Redesigning a minibinder against a protein tyrosine phosphatase

The target was a protein tyrosine phosphatase from Alphaproteobacteria.

Target sequence: MEHKPFDVLFLGSGNTARSIIAEAILRREGIGKFRSFSAGLHPKGEVHPYALQLLKGLNYETSWARPKGLEEFTAAGAPHMDFVFTVCDEVQSYPSLPGEPMIAHWGVPDPAAAEGAEAERHFAFAETYRMLHNRILIFTSLPMTSLDKLALHERLHEIGGG

Starting binder sequence: NEVIIETPEERRERLRRQRKRHAEILALFQQLLDMIGSGMDQALFAKKLARYLELFAEDAEAEEYEKRVKN

The predicted pose of the binder on its target:
């Protein structure tokens, strides 16, 4: 039996922090099973420095990380997504994506909105990482080939908190 | 290729183990969900995730065995 990697999109707002962190995690944890992508509904100009510092400190390669709009995944030649995870609560509505991806909401608080001293602001990014890392680890452990689509979809919603 | 013929007792025992395994899978999944937002206990999370994966490997072996059982 031959299994192509599943294509996974993490969809956020600015595509500078939460969705980038999720993309990085799945790039590592999904080797051999998944291809990882991210996009934003309102992409900003650069990846947040604290996100880059966090990922580099955890020994992630980051040269691939850049903000992107959703249009990159509707363009000719773009891969069709098998899964789409929205990681920002403000992402409630977005255009339909080709390929009828399985969609679940995995929202986390915006780490860039954290207030306080520099250490507390960095901690917000570490907490975002930990929550997304735990969710992605459960996701990559699901038996993708033996669960039917309805059962799999229910598991994905449960991972996001229901 | 080989067909397996079970006694009634063997069938009952296999089904009991299957039910126990499936119950453990469900319990572990809920435990993993409950741990998503919890603090620094990543070693326990990793241990439970490893057990979860082990149970799925056992389930896959059991499903292959079941395909060979004659009904």
């Amino acid at each position: 039996m031959e299994h192509k990697p599943f294509d996974v999109l993490f969809l956020g707002s600015g595509n500078t922090a939460r969705s980038i962190i999720a993309e990085a995690i799945l790039r590592r944890e999904g080797i051999g099973k998944f291809r990882s992508f991210s996009a934003g509904l309102h992409p900003k100009g650069e990846v947040h420095p604290y996100a880059l510092q966090l990922l580099k400190g955890l020994n992630y390669e980051t040269s691939w990380a850049r903000p992107k709009g959703l249009e990159e995944f509707t363009a000719a030649g773009a891969p069709h997504m098998d899964f789409v995870f929205t990681v920002c609560d403000e992402v409630q509505s977005y255009p339909s994506l080709p390929g009828e991806p399985m969609i679940a909401h995995w929202g986390v608080p915006d780490p860039a909105a954290a207030e306080g001293a520099e250490a507390e602001r960095h901690f917000a990014f570490a907490e975002t990482y930990r929550m997304l890392h735990n969710r992605i680890l459960i996701f990559t452990s699901l038996p993708m080939t033996s669960l039917d689509k309805l059962a799999l979809h229910e598991r994905l919603h449960e991972i996001g908190g229901g | 290729n080989e067909v397996i013929i079970e006694t009634p007792e063997e069938r009952r025992e296999r089904l009991r183990r299957q039910r126990k395994r499936h119950a453990e899978i469900l319990a572990l999944f809920q435990q993993l969900l409950d741990m998503i937002g919890s603090g620094m206990d990543q070693a326990l999370f990793a241990k439970k995730l490893a057990r979860y994966l082990e149970l799925f490997a056992e389930d896959a072996e059991a499903e292959e065995y079941e395909k060979r059982v004659k009904n």

Every structure and binding outcome here came from computation, and none was measured.

The first round made the swap S38->Y in the starting binder, which served as the template, the best design so far. S38, in the loop between the binder's two helices, only grazed the target's R130. The predicted verdict was that binding worsened. The variant could not be placed reliably on the target, leaving tyrosine's contacts unknown. A large ring may have been awkward in this short loop.

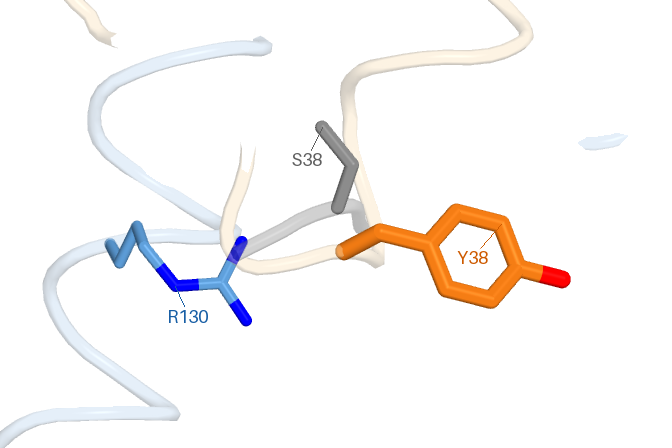
S38->Y near the target's R130, with the old side chain in gray, the new one in orange and target residues in blue. In every panel, a dashed line is a polar contact in that particular model; a bond that most other predictions lack is treated as absent in the text.

Next came L33->Y + Y52->L. L33, on the binder's first helix, rested against the target's E158 and I159, while Y52, on the second, lay against the target's S141. Compared with the template, the variant showed a large loss of predicted affinity. No dependable binding arrangement emerged. Two contacting side chains had changed shape at once, so neither could be blamed alone.

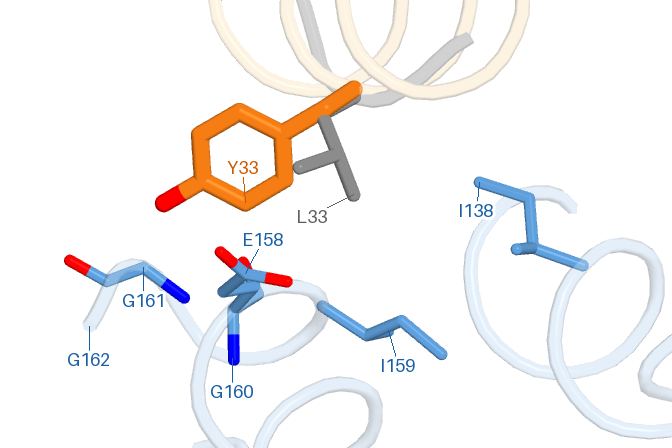
L33->Y laid onto the template's pose, with target residues including I138, E158 and I159.

The swap M35->F altered a first-helix residue that just brushed the target's N134. It was predicted to be detrimental to binding. The variant's placement was uncertain, and methionine's marginal contact did little to explain the loss.

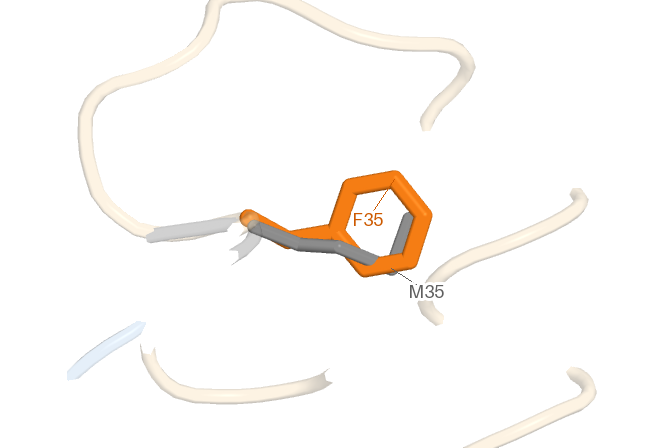
M35->F, with no target residue close enough to be drawn.

In L33->H + L53->N, the binder gave up the leucine against the target's E158 and I159 and a second-helix leucine against the target's S141. With both swaps present, its modelled hold loosened greatly. No trustworthy pose was found. Polar groups had replaced two nonpolar contacts, which plausibly weakened the packing, though their separate costs were unknown.

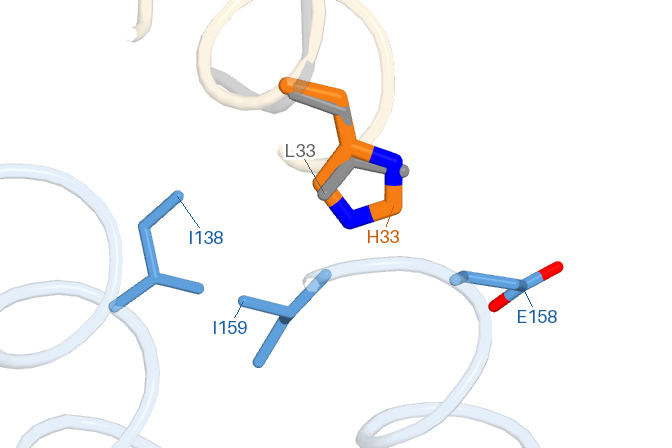
L33->H laid onto the template's pose, beside the target's I138, E158 and I159.

The following round tried I36->Q. Near the end of the binder's first helix, I36 nestled against the target's R135, I138 and I159 and made a backbone hydrogen bond to N134. The variant was expected to stick far worse than the template. Its position on the target was unresolved. Isoleucine probably supplied a close nonpolar fit, whereas an amide buried there would shed water without finding good replacement partners.

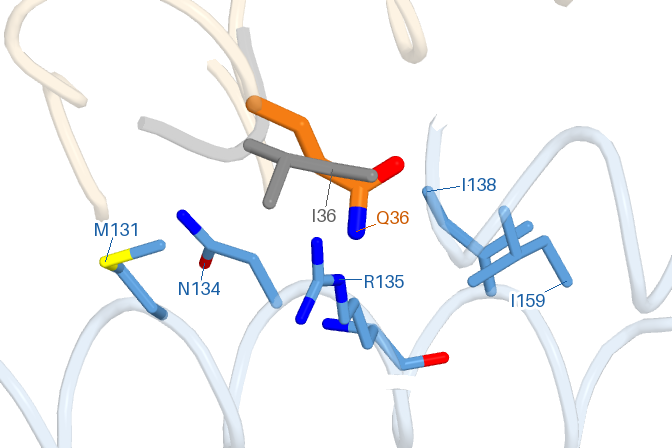
I36->Q laid onto the template's pose, among the target's M131, N134, R135, I138 and I159.

The swap L32->M changed a first-helix residue that leaned on the target's I138. By the computed verdict, binding stayed about steady. Methionine kept that contact, suggesting that a flexible nonpolar chain of similar size could do the same job. The template remained the starting design, with its leucine.

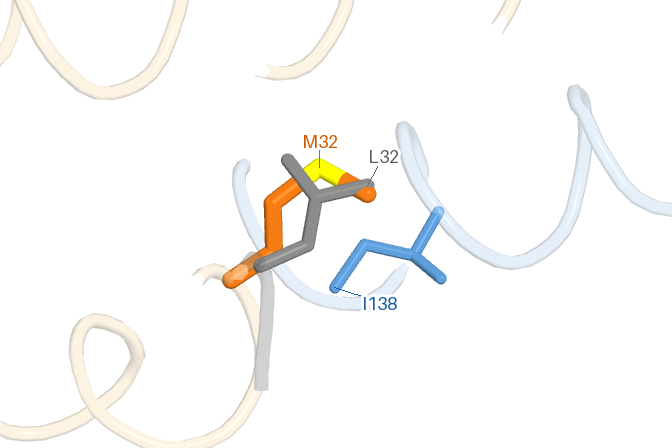
L32->M beside the target's I138.

Then came L26->E, earlier on the binder's first helix, where leucine made only glancing contact with the target's R155. Against the template, the variant showed a large gain in predicted affinity. E26 formed a salt bridge with R155, and the binder's Y52 gained contact with the target's L142. Pairing a negative carboxylate with the positive arginine probably made use of a neighbor that had offered leucine little. This variant became the template, and E26 was carried forward.

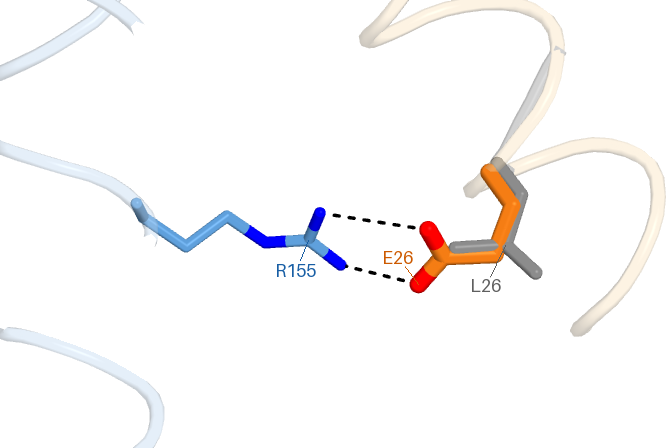
L26->E beside the target's R155.

The next round combined F29->W + Q42->E. The binder's F29, on the first helix, sat against the target's I138, R155, E158 and I159, and its Q42, on the second, touched the target's R130. The pair was predicted to be highly detrimental. W29 kept phenylalanine's partners, reached L142 and hydrogen-bonded to E158, but E42 made no lasting contact, despite a charge that might have suited R130.

Elsewhere, the binder's S38 gained a backbone hydrogen bond to R130, L49 met S141 and F56 met L147, while L32 lost I138 and Y52 lost L142. The bigger ring may have disturbed its neighbors, but the two swaps could not be separated. New contacts did not guarantee a better prediction.

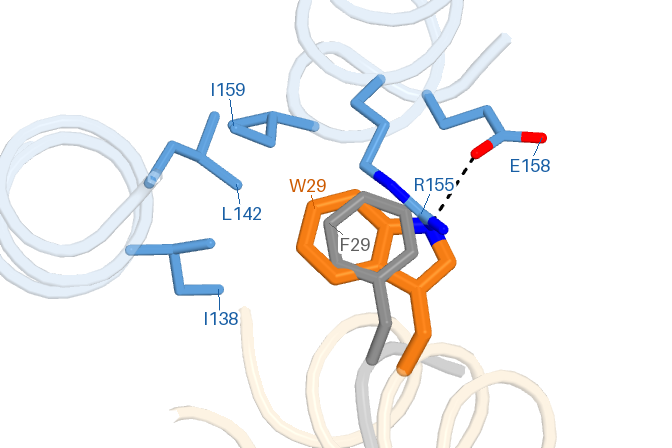
F29->W among the target's I138, L142, R155, E158 and I159.

The swap G37->W changed a binder loop residue that had no persistent target contact in this template. With tryptophan present, the modelled hold loosened. W37 did reach the target's M131. Glycine permits backbone angles that other residues find costly, so strain in the turn may have outweighed the added contact.

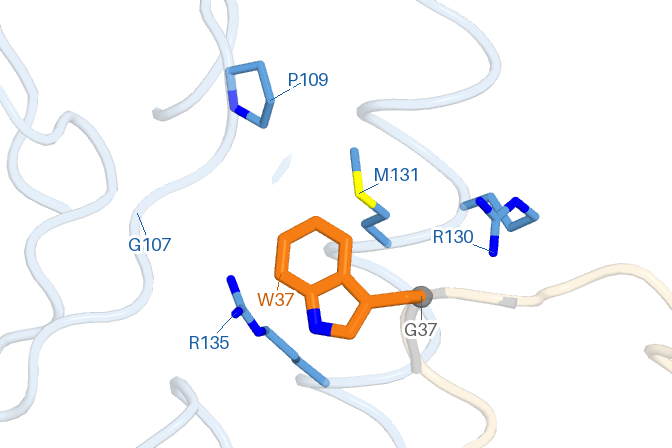
G37->W with nearby target residues including R130, M131 and R135.

With F29->Y, a hydroxyl was added to the binder ring that lay against the target's I138, R155, E158 and I159. This variant was expected to stick far worse than the template. It could not be positioned with confidence. The site may have lacked room or a hydrogen-bonding partner at the ring's tip.

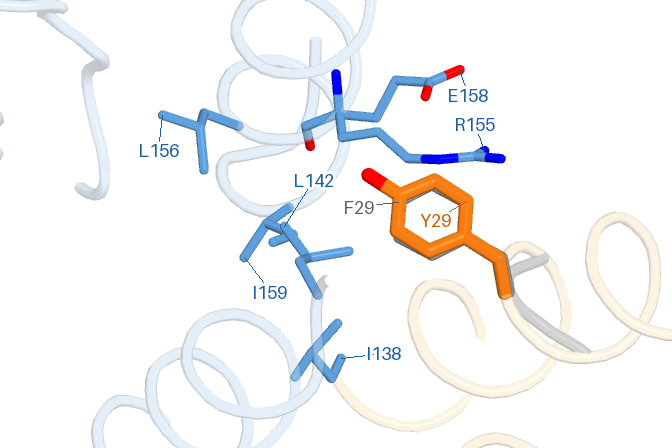
F29->Y laid onto the template's pose, with target residues including I138, L142, R155, E158 and I159.

The pair F45->Y + F56->M altered the binder's second helix. F45 covered the target's N134, L137 and I138, and F56 rested on P143. The predicted verdict was that binding worsened sharply. No reliable complex emerged. Burying a hydroxyl at 45 or removing a flat ring from against the proline could each have been responsible.

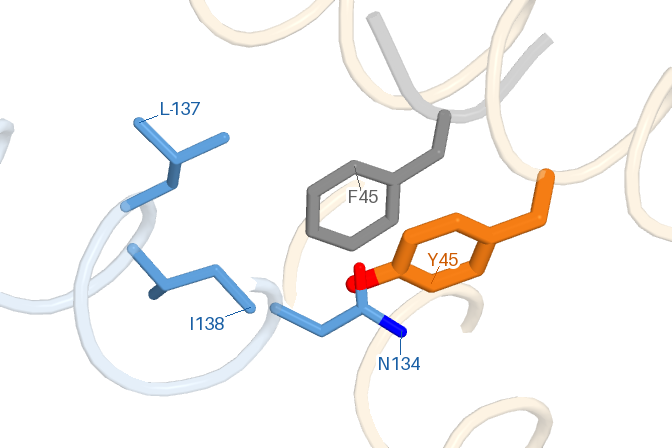
F45->Y beside the target's N134, L137 and I138.

The swap F29->L put a smaller nonpolar residue in place of the binder ring contacting the target's I138, R155, E158 and I159. Relative to the template, predicted affinity fell steeply. The binding arrangement was uncertain. Taken with the tyrosine result, this suggested that the site needed phenylalanine's particular size and shape, beyond mere hydrophobicity.

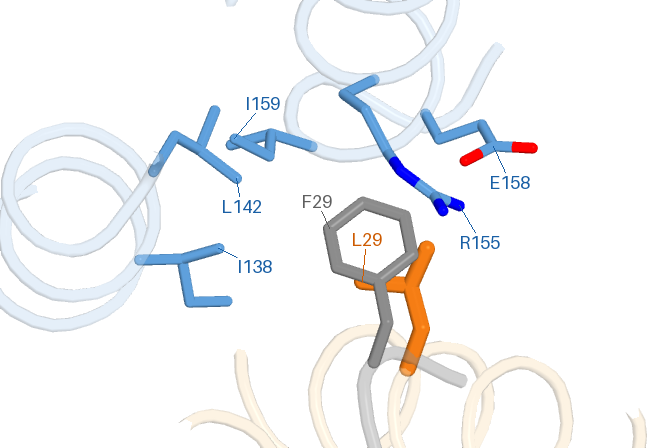
F29->L among the target's I138, L142, R155, E158 and I159.

Next, F29->E + Q42->T replaced that same binder ring along with the glutamine touching the target's R130. Together they were predicted to harm binding. The binder adopted a different pose, with E29 touching and hydrogen-bonding to the target's N134 and T42 against P143. A charge probably suited the ring's old site poorly. Although the drop was smaller than for other variants at 29, the changed pose and second swap meant it was no evidence that glutamate fitted there.

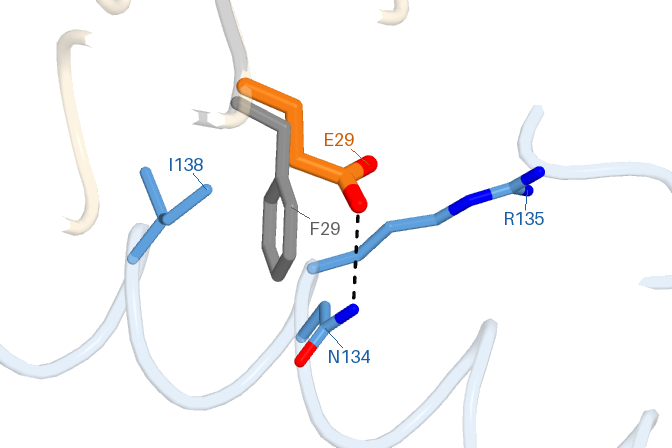
F29->E near the target's N134, R135 and I138, with the old binder laid onto the new pose.

In L33->A + G37->A, the binder's leucine against the target's E158 and I159 was shortened, and the loop glycine, without a stable contact, gained a methyl group. With these swaps, the modelled hold loosened greatly. The pose shifted, leaving A33 just skimming the target's F123 and A37 without a regular partner. The binder's I36 lost both its hydrogen bond to N134 and its contact with I159, and F45 lost L137. Reduced packing at 33, a stiffer turn, or both may have unseated the binder.

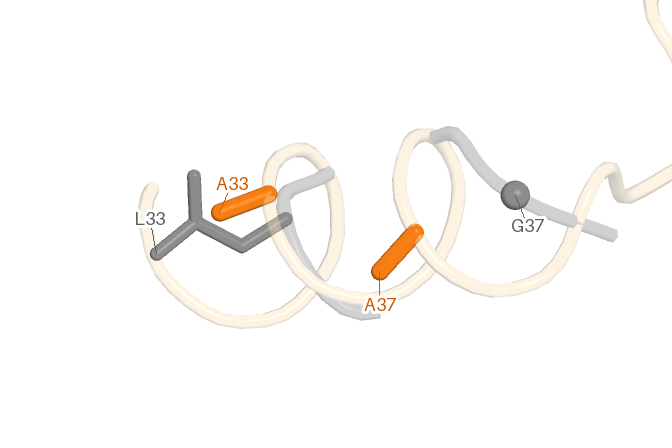
L33->A + G37->A, with the old binder laid onto the new pose and no target residue close enough to be drawn.

The round with L33->P + F45->L changed the binder residues lying against the target's E158 and I159 and against N134, L137 and I138, respectively. The variant was expected to stick far worse than the template. It had no dependable placement. Proline lacks the backbone hydrogen that a helix needs, and leucine offers less surface than phenylalanine, so either swap could have contributed.

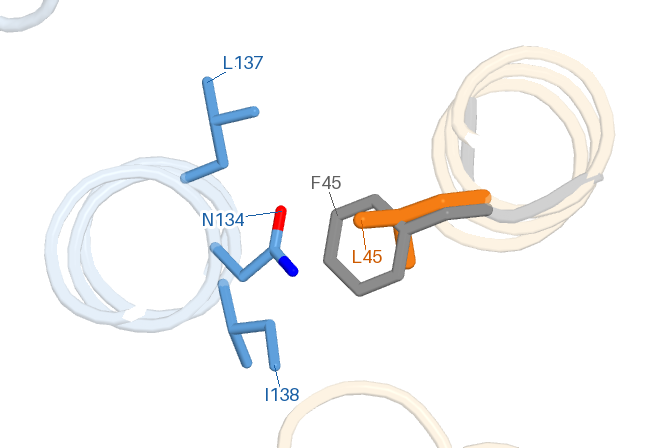
F45->L laid onto the template's pose, beside the target's N134, L137 and I138.

The swap I36->F enlarged a binder residue that touched the target's N134, R135, I138 and I159 and hydrogen-bonded to N134 through its backbone. The computed verdict was much weaker binding. In a shifted pose, F36 met the target's W106, R135, I138 and F139, with its backbone bond now going to R135. The binder's F56 gained S146, but F29 and L32 both lost I138, and F45 lost N134. Alongside the glutamine result, this implied that position 36 needed to be both nonpolar and compact.

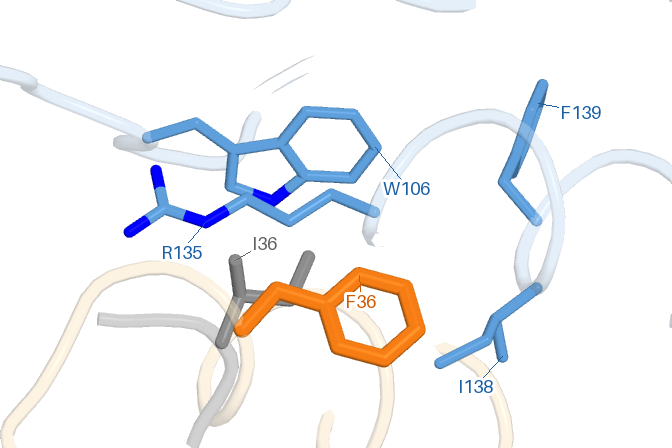
I36->F among the target's W106, R135, I138 and F139, with the old binder laid onto the new pose.

Then L53->R replaced the second-helix leucine lying against the target's S141. Compared with the template, the variant gained predicted affinity. R53 kept that contact and added a hydrogen bond to S141, while the binder's L49 picked up the target's I138. Arginine's long stem probably preserved the packing while its polar tip engaged the serine. The shorter asparagine tried earlier might not have managed both, although its companion swap clouded that comparison. The design with E26 and R53 became the template.

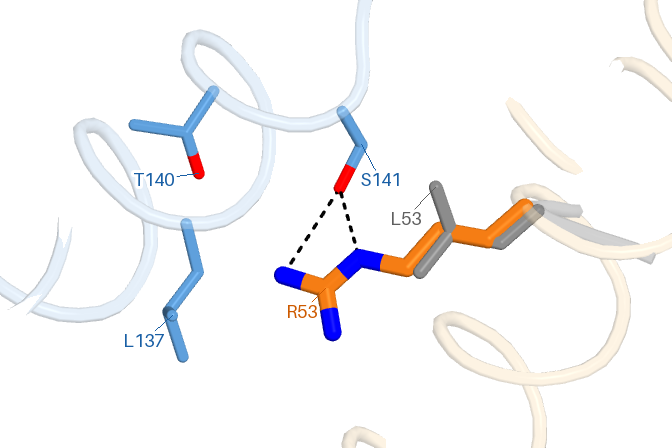
L53->R near the target's L137, T140 and S141.

The pair M40->K + Y52->F changed a binder loop methionine with no consistent target contact and the tyrosine against the target's S141 and L142. It was predicted to be beneficial. K40 likewise stayed clear of the target, and F52 kept both partners, so the contacts did not explain the gain. Lysine may have suited a solvent-facing loop, or losing the hydroxyl may have eased packing, but neither swap was tested alone. Both were carried forward.

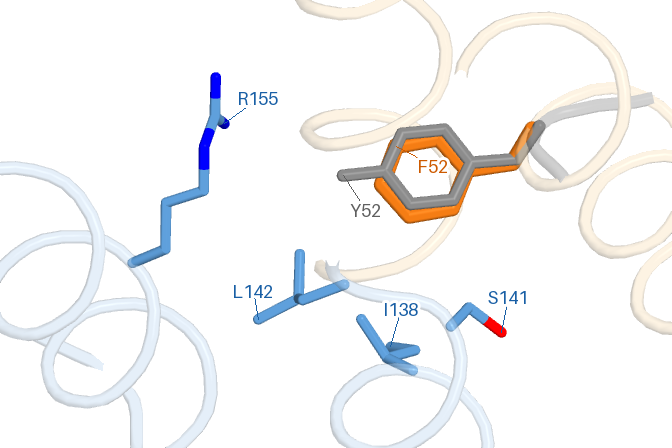
Y52->F among the target's I138, S141, L142 and R155.

The best design overall therefore carried L26->E + M40->K + Y52->F + L53->R. It had a confidently modelled interface and was predicted to bind far better than the starting binder.

Final binder sequence: NEVIIETPEERRERLRRQRKRHAEIEALFQQLLDMIGSGKDQALFAKKLARFRELFAEDAEAEEYEKRVKN

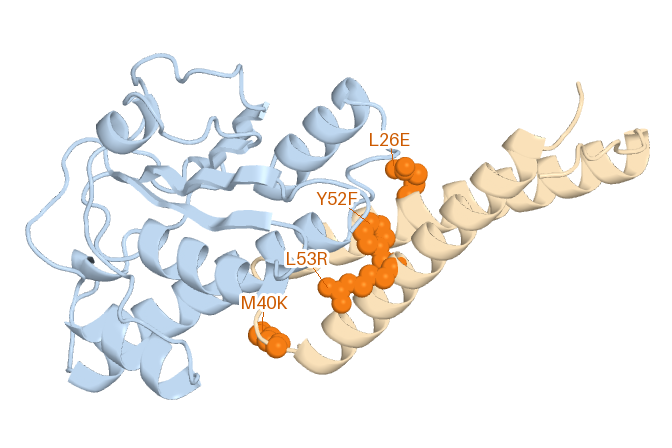
The whole final complex, with the target in pale blue, the binder in pale orange and the side chains that differ from the start as orange spheres.

On this target, the predictions favored a closely fitted nonpolar core around the target's I138 and I159, extending to L137. On the binder, that meant phenylalanine at 29, isoleucine at 36, and leucine or methionine at 32. L33, F45 and L49 completed the patch, while F52 and F56 covered the target's stretch from S141 to P143. The case for keeping L33, F45 and F56 rested only on paired swaps, and L49 was never varied.

Around that core, the predictions favored polar side chains with a specific partner: glutamate at 26 for the target's R155 and arginine at 53 for its S141. They also favored keeping the small loop residues G37 and S38, whose backbones hydrogen-bonded to the target's R130 in the final model, with the binder's Q42 alongside. They disfavored adding polar groups to the core, resizing the side chains at 29 or 36, and placing bulky rings at 35, 37 or 38, even where a larger residue found new contacts.